# Substitutions in a minibinder against a bacterial DUF1573 protein

The target is a bacterial DUF1573 domain-containing protein, and the sequence used may be one domain of it.

Target sequence: MARGKVTHRYPIRNAGTEPISIRKIYTSCMCTTAALVKGGKTSEAYGMPGHTPIPTINVPMNPKEEAFIEVIFDPAAHGPAGVGPIERVVTIENSAGPPLELAFAALVSP

The site consists mostly of β-strands. Two segments of a 91-residue minibinder lie along them, joined to the target by backbone hydrogen bonds.

Starting binder sequence: QPPREALLSESEVAELRRILRRLGLLAVAPPEPRLSFVEGVPTLTLEFPGPPGRPFRTYARIAIQSPELVDFARRVLRREARRYRRAARRQ

Backbone model:
Amino acid sequence: MARGKVTHRYPIRNAGTEPISIRKIYTSCMCTTAALVKGGKTSEAYGMPGHTPIPTINVPMNPKEEAFIEVIFDPAAHGPAGVGPIERVVTIENSAGPPLELAFAALVSP
Amino acid sequence: QPPREALLSESEVAELRRILRRLGLLAVAPPEPRLSFVEGVPTLTLEFPGPPGRPFRTYARIAIQSPELVDFARRVLRREARRYRRAARRQ
């Protein structure tokens, strides 16, 4: 178990009646990674644009299909500079229109 | 002051699902969602339980793409405002 890291899974769903393609997954901070968990498989972890490449992935989500976005946050990644109130966002670009934004807020202790 | 958030009832969750189906969106499927909405902000927020035992607030932002979604949020918050006013009058 990574010391101090937080893992959380956000349930996501194609609520519509037409297939959706998930195109990109990325985070607002190098302290945070996100992976797609679908059909018993976990994708590679995606990070912050500009620190790692963010590939176009074109993963289909059929109508009513469910998946998870597994987020791992390392509150120690920025050392003392990372202490205090934070918000981090995972962005999921997709073919249905506007991106889905999954967020968390926390107060990081020394 | 009027509330800007409310826990959704089971029937309100079902109604929101029908709206999201018609809009064809990729959405969260959270347990126990609490809706937040502010006029003029282009998103509706669903807050839901985060990791157990951690001081984390977790939420999703859904882009407002139709009057139907705005009207839904307004109805939920008006319902909550009526409940709040009744409680205040019993003071």

All structures and changes in binding are computed, and none is confirmed by measurement. Substitutions are in the binder, and each variant is built from and compared with the best design so far.

## 1. F37R/R61Y

Binder Phe37 has no consistent target contact, while Arg61 forms salt bridges with target Glu87 and Glu101. With F37R/R61Y, the binder is predicted to bind much less tightly. It cannot be placed reliably on the target. Loss of the salt bridges is a plausible cause, although F37R may contribute.

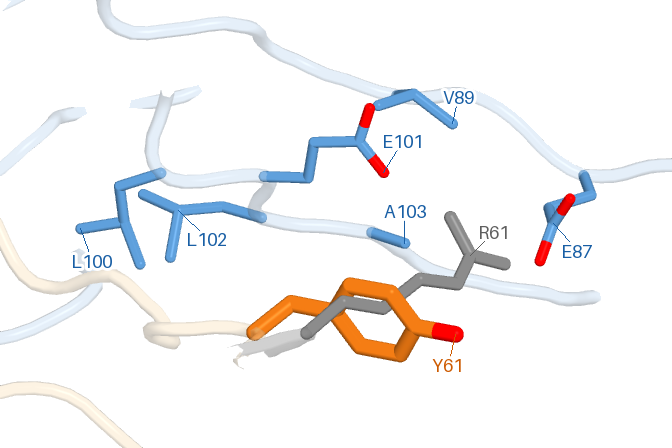
R61Y overlaid on the earlier design's pose, with the old side chain gray, the new one orange and target residues, including Glu87 and Glu101, blue. Throughout, dashed lines are the polar contacts of just the one model drawn; the description keeps to bonds found in a majority of the models.

## 2. R54F/P55W

In a binder loop, Arg54 grazes target Gly4, Lys5 and Val6, and Pro55 grazes target Ala105 to Leu107. The R54F/P55W change sharply decreases predicted affinity. No dependable bound arrangement emerges. The loop may not accommodate two aromatic rings, or may need proline to hold its shape.

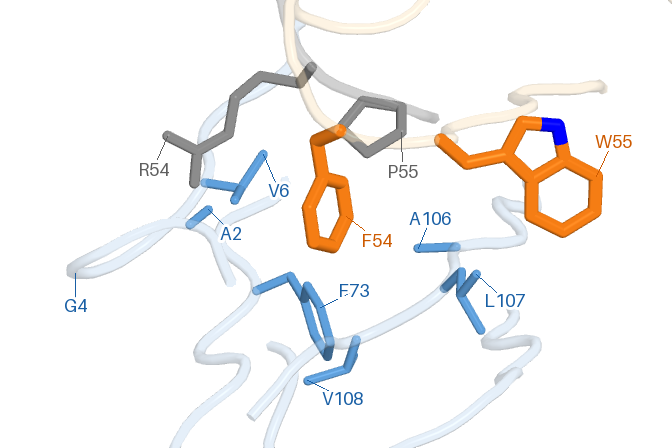
R54F/P55W with target residues including Gly4, Val6, Ala106 and Leu107.

## 3. L25F/G50Q

Binder Leu25 shares a backbone hydrogen bond with target Ala15, and binder Gly50 lightly contacts target His8. Modelled binding by L25F/G50Q trails far behind that of the starting design. The variant's position is uncertain, so contacts cannot explain the loss, though added bulk in either loop could disturb the fit.

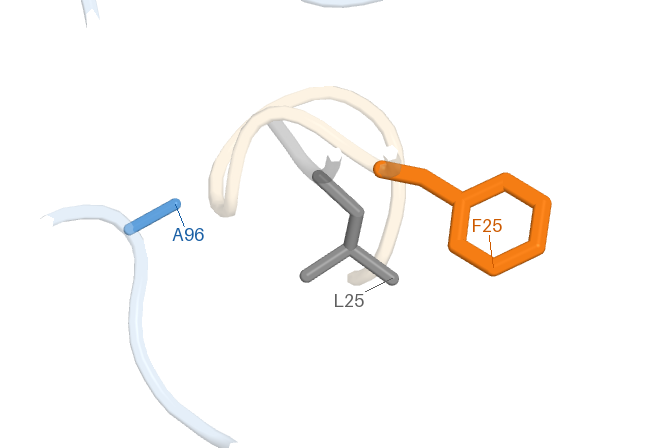
L25F with target Ala96.

## 4. R21E/A29N

Arg21, in the binder's first helix, rests against target Ala15 and near the similarly charged target Lys64. Binder Ala29 makes a backbone hydrogen bond with target Pro11. The computed verdict on R21E/A29N is an improved binder, and it becomes the best design so far.

Glu21 now packs against target Lys64 and forms a salt bridge with it. Asn29 keeps the backbone bond and adds packing against target Pro11 and Arg13. Turning repulsion into attraction is a likely benefit, but this variant does not separate the two substitutions.

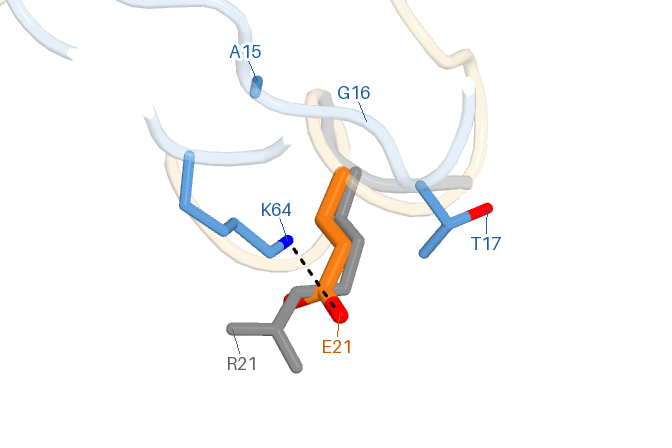
R21E with target Ala15, Gly16, Thr17 and Lys64.

## 5. N29S

Binder Asn29 contacts target Pro11 and Arg13. With serine swapped in, the binder is expected to bind about as well as the best design so far, and Asn29 stays. Ser29 only brushes target Pro11. The asparagine contacts therefore seem to add little, which indirectly points to Glu21 as the source of the preceding gain.

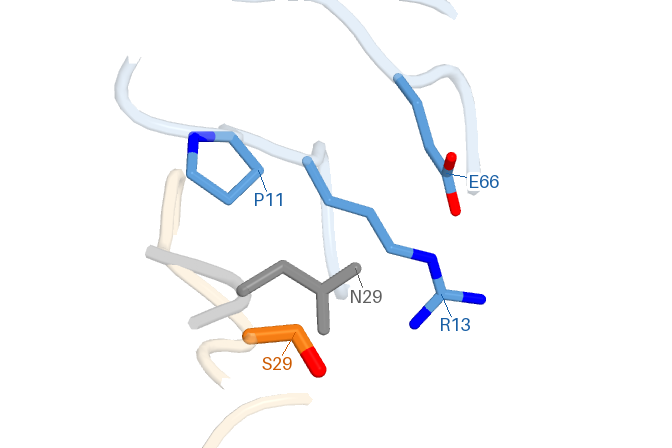
N29S with target Pro11, Arg13 and Glu66.

## 6. R61F

Binder Arg61 pairs with target Glu87 and Glu101 and also bonds to the latter's backbone. Predicted affinity for R61F shows a steep decline from the best design so far. No reliable complex is obtained. This single substitution isolates position 61 and suggests that the acidic patch needs a positive partner, which an aromatic ring cannot supply.

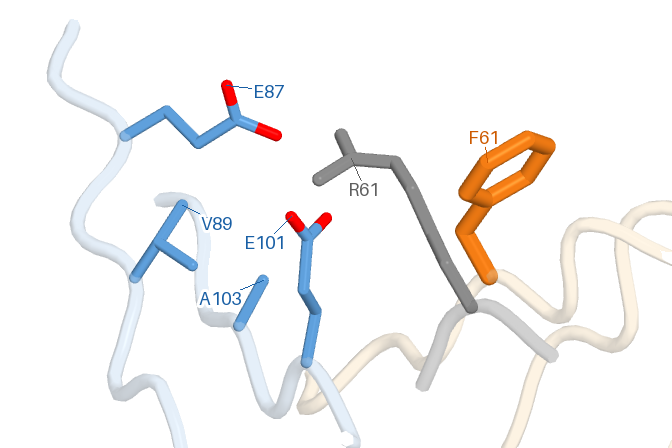
R61F overlaid on the earlier design's pose, with target Glu87, Val89, Glu101 and Ala103.

## 7. V28L/R57Y

Binder Val28 packs against target Leu102, and binder Arg57 makes a backbone hydrogen bond with target Ala105. With V28L/R57Y, the modelled binder holds the target much less tightly.

Leu28 contacts target Tyr10 and Pro11 instead, while Tyr57 keeps the backbone bond. Target His8 gains contact with binder Phe56 but loses binder Pro51, and target Pro98 loses binder Ala63 and Gln65. These scattered changes suggest a shift across the interface, which either substitution could cause.

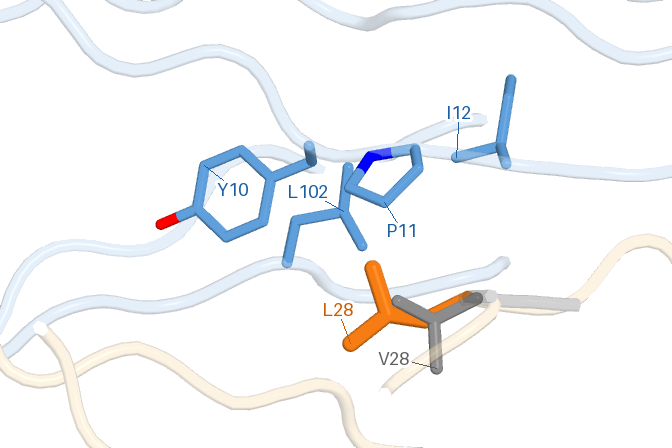
V28L with target Tyr10, Pro11, Ile12 and Leu102.

## 8. L26F/A63D

Binder Leu26 sits against target Asn94 and Leu100, and binder Ala63 against target Pro98. The L26F/A63D change greatly decreases computed affinity. The binding geometry is unresolved. Phenylalanine may crowd the space that leucine fills, and aspartate may put a charge against a nonpolar ring.

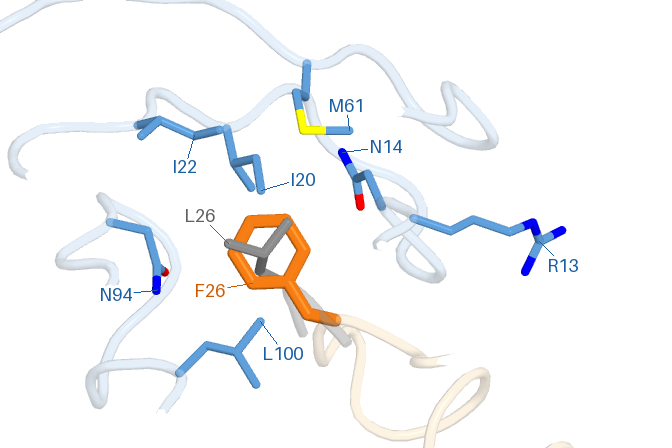
L26F with target residues including Ile20, Asn94 and Leu100.

## 9. R54V/A60K

Binder Arg54 has only marginal contact with target Val6, as does binder Ala60 with target Glu101 and Leu102. Predicted binding by R54V/A60K falls far below that of the best design so far. No placement is trustworthy. A long, charged lysine may fit poorly beside target Leu102, but an effect of losing Arg54 cannot be excluded.

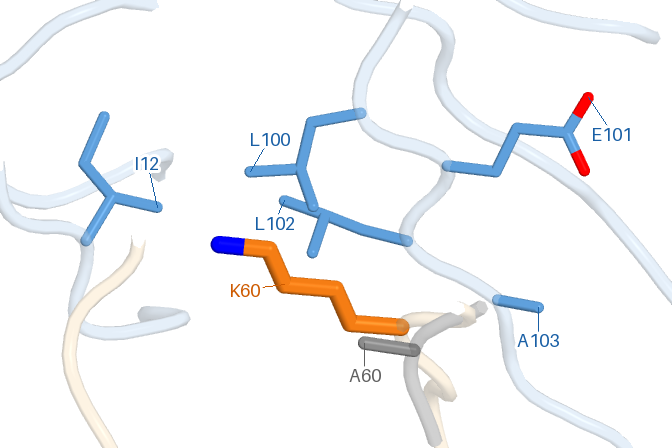
A60K overlaid on the earlier design's pose, with target residues including Ile12, Glu101 and Leu102.

## 10. P30V

Pro30, in a binder loop, just reaches target Pro11. The prediction for P30V is an improved binder, and the substitution is carried forward with R21E/A29N. Val30 packs against target Pro11. Its branched nonpolar side chain probably covers that ring better, and release of proline's backbone constraint may also help.

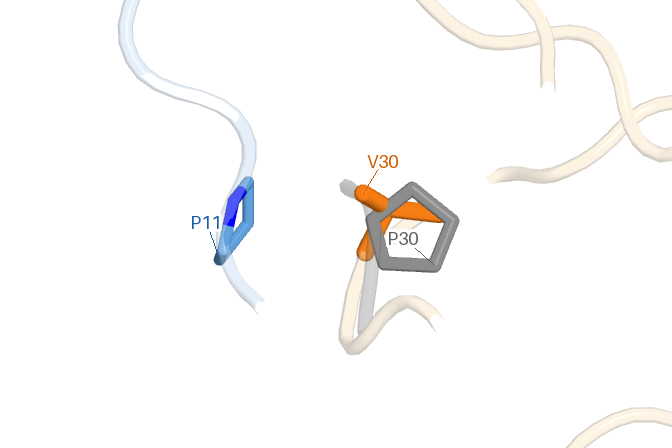
P30V with target Pro11.

## 11. Y59D/A60R

Binder Tyr59 hydrogen-bonds to target Glu87, packs against target Glu87, Ala103 and Phe104, and pairs with the Ala103 backbone. Binder Ala60 skims target Glu101 and Leu102. Swapping in Y59D/A60R gives a far weaker predicted binder. Its position on the target is undetermined. Aspartate removes the aromatic surface and may repel target Glu87, while arginine may be too large at position 60.

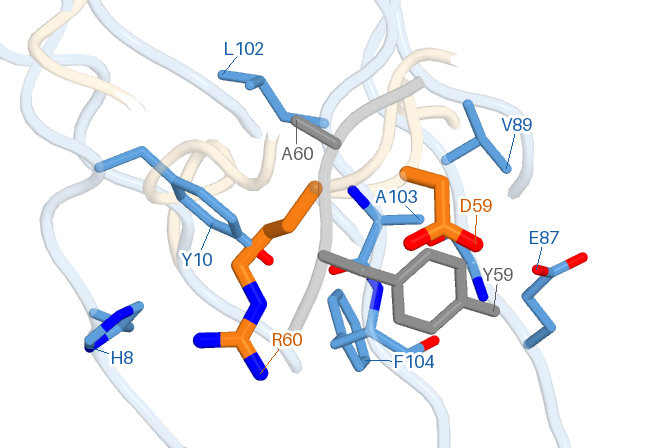
Y59D/A60R overlaid on the earlier design's pose, with target residues including Glu87, Leu102, Ala103 and Phe104.

## 12. P33L/Y59V

Binder Pro33 makes no persistent target contact, whereas Tyr59 engages target Glu87, Ala103 and Phe104. Computed affinity for P33L/Y59V drops far below that of the best design so far.

Leu33 also lacks a stable contact, and Val59 retains only the backbone bond and packing with target Ala103. Binder Glu21 gains contact with target Ala15, and binder Ala63 loses target Pro98. The missing tyrosine ring and hydroxyl plausibly explain the decline, although P33L could alter the binder's own shape.

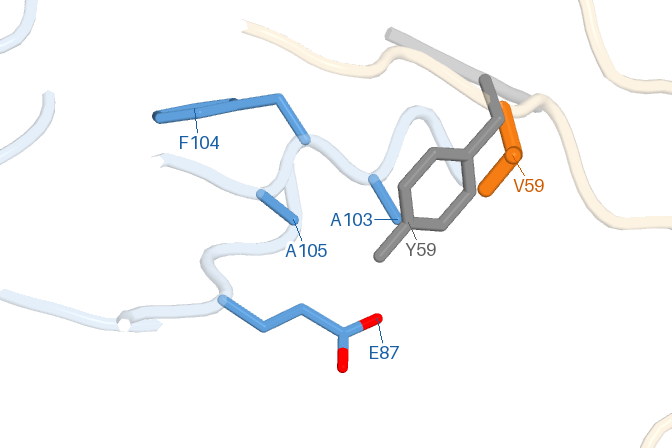
Y59V with target Glu87, Ala103, Phe104 and Ala105.

## 13. L26K/A27G

Binder Leu26 contacts target Asn94 and Leu100, and binder Ala27 pairs with the backbone of target Arg13. With L26K/A27G, the binder is expected to bind much less tightly. No well-defined complex results. Lysine may bury a charge in a largely nonpolar spot, and glycine may loosen the binder strand.

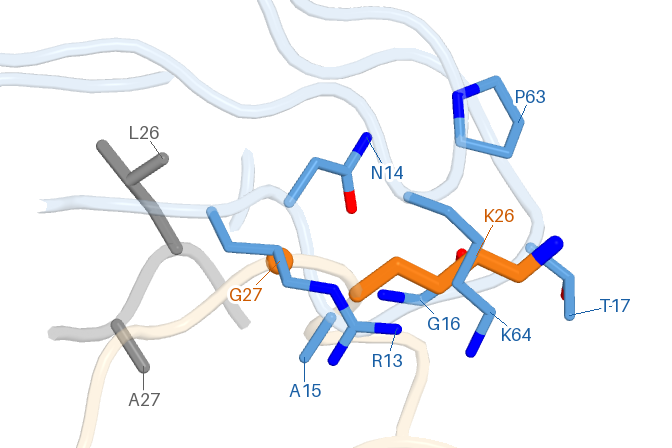
L26K/A27G overlaid on the earlier design's pose, with target residues including Arg13, Asn14 and Ala15.

## 14. L26I/P51Y

Binder Leu26 lies against target Asn94 and Leu100, and binder Pro51 against target Val6 and His8. The L26I/P51Y change strongly decreases predicted affinity. New contacts cannot be assigned with confidence. Isoleucine preserves nonpolar character, so the cause may be its different branching, the replacement of a loop proline by bulky tyrosine, or both.

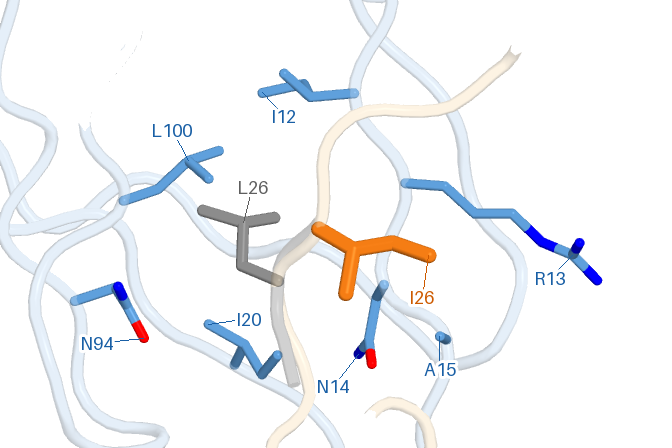
L26I with target residues including Ile12, Ile20, Asn94 and Leu100.

## 15. N29W/Q65V

In the best design so far, binder Asn29 contacts target Pro11 and Arg13 and hydrogen-bonds to target Glu66. Binder Gln65 rests on target Pro98. Modelled binding by N29W/Q65V surpasses that of this design, and both substitutions are kept.

Trp29 retains the backbone bond to target Pro11 and packs against target Arg13 and Ala15, giving up the Glu66 bond. Val65 stays on target Pro98, and binder Val28 gains contact with target Pro11. A broad indole suits an arginine side chain, and valine suits a proline ring, so either could supply the gain.

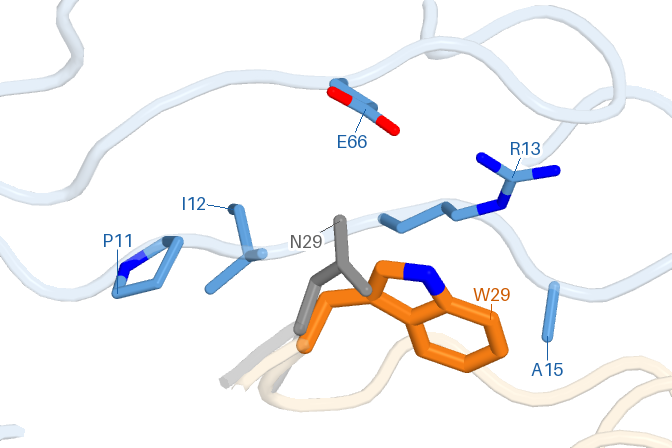
N29W with target residues including Pro11, Arg13, Ala15 and Glu66.

## 16. L26Y/R61Y

Binder Leu26 still touches target Asn94 and Leu100, and binder Arg61 bridges target Glu87 and Glu101. The computed verdict on L26Y/R61Y is a severely impaired binder. It has no reliable bound position. Removal of the positive charge may be enough, as R61F suggests, so the effect of Tyr26 remains unknown.

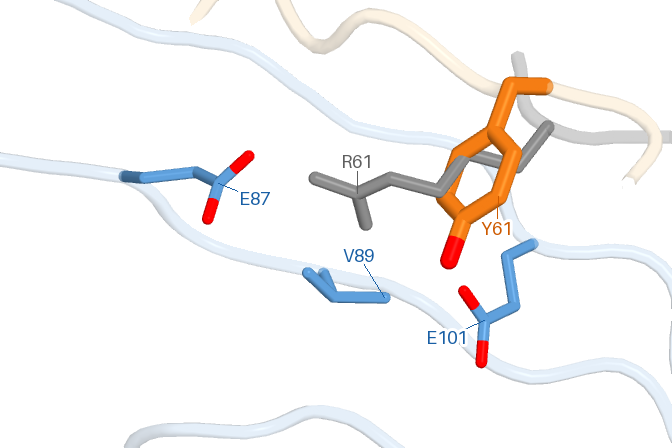
R61Y overlaid on the earlier design's pose, with target Glu87, Val89 and Glu101.

## 17. F56M

Binder Phe56 reaches from a loop into a nonpolar patch of target Met1, Val6, Phe73, Phe104 and Ala106. With methionine swapped in, predicted binding ends up about the same, and Phe56 stays. Met56 contacts only target Val6 and Phe104, suggesting that nonpolar coverage of these residues suffices without an aromatic ring.

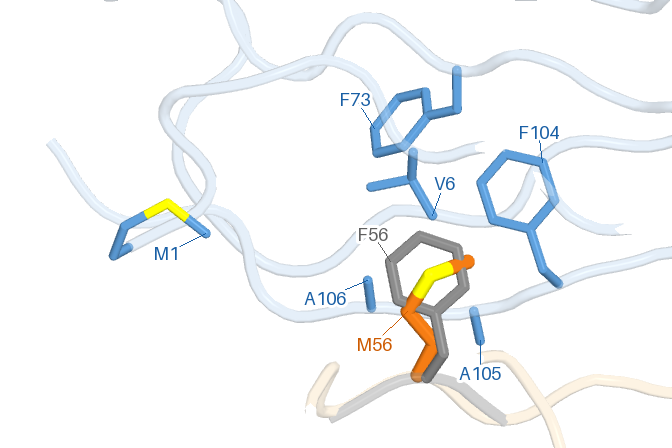
F56M with target residues including Met1, Val6, Phe73 and Phe104.

## Final design

The best design overall comes from variant 15 and carries R21E/A29W/P30V/Q65V relative to the start. It is predicted to bind far better than the starting design, and its interface is modelled with confidence.

Final binder sequence: QPPREALLSESEVAELRRILERLGLLAVWVPEPRLSFVEGVPTLTLEFPGPPGRPFRTYARIAIVSPELVDFARRVLRREARRYRRAARRQ

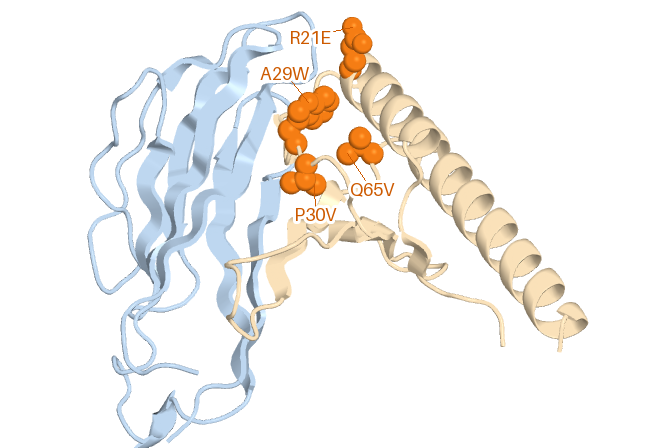
The final complex, with the target pale blue, the binder pale orange and side chains that differ from the start as orange spheres.

## What the target favors

The predictions favor backbone pairing along two stretches: binder positions 25, 27 and 29 with target Ala15, Arg13 and Pro11, and binder positions 57, 59 and 61 with target Ala105, Ala103 and Glu101. They also favor complementary charges. The clearest case is binder Arg61 beside target Glu87 and Glu101, and an acidic residue at binder position 21 probably helps opposite target Lys64.

Nonpolar packing completes the modelled interface. Valine is preferred to proline at binder position 30, phenylalanine and methionine both serve at 56, and Trp29 and Val65 are favored as a pair. Binder Leu26, against target Asn94 and Leu100, and binder Tyr59, across target Glu87, Ala103 and Phe104, appear worth keeping, although each is changed only alongside another residue.

The predictions argue most directly against an aromatic residue at binder position 61. With less certainty, because the evidence comes from paired substitutions, they also disfavor long basic side chains at 60, new charges at 26, 59 or 63, and bulkier or aromatic replacements in the loop spanning 50 to 55.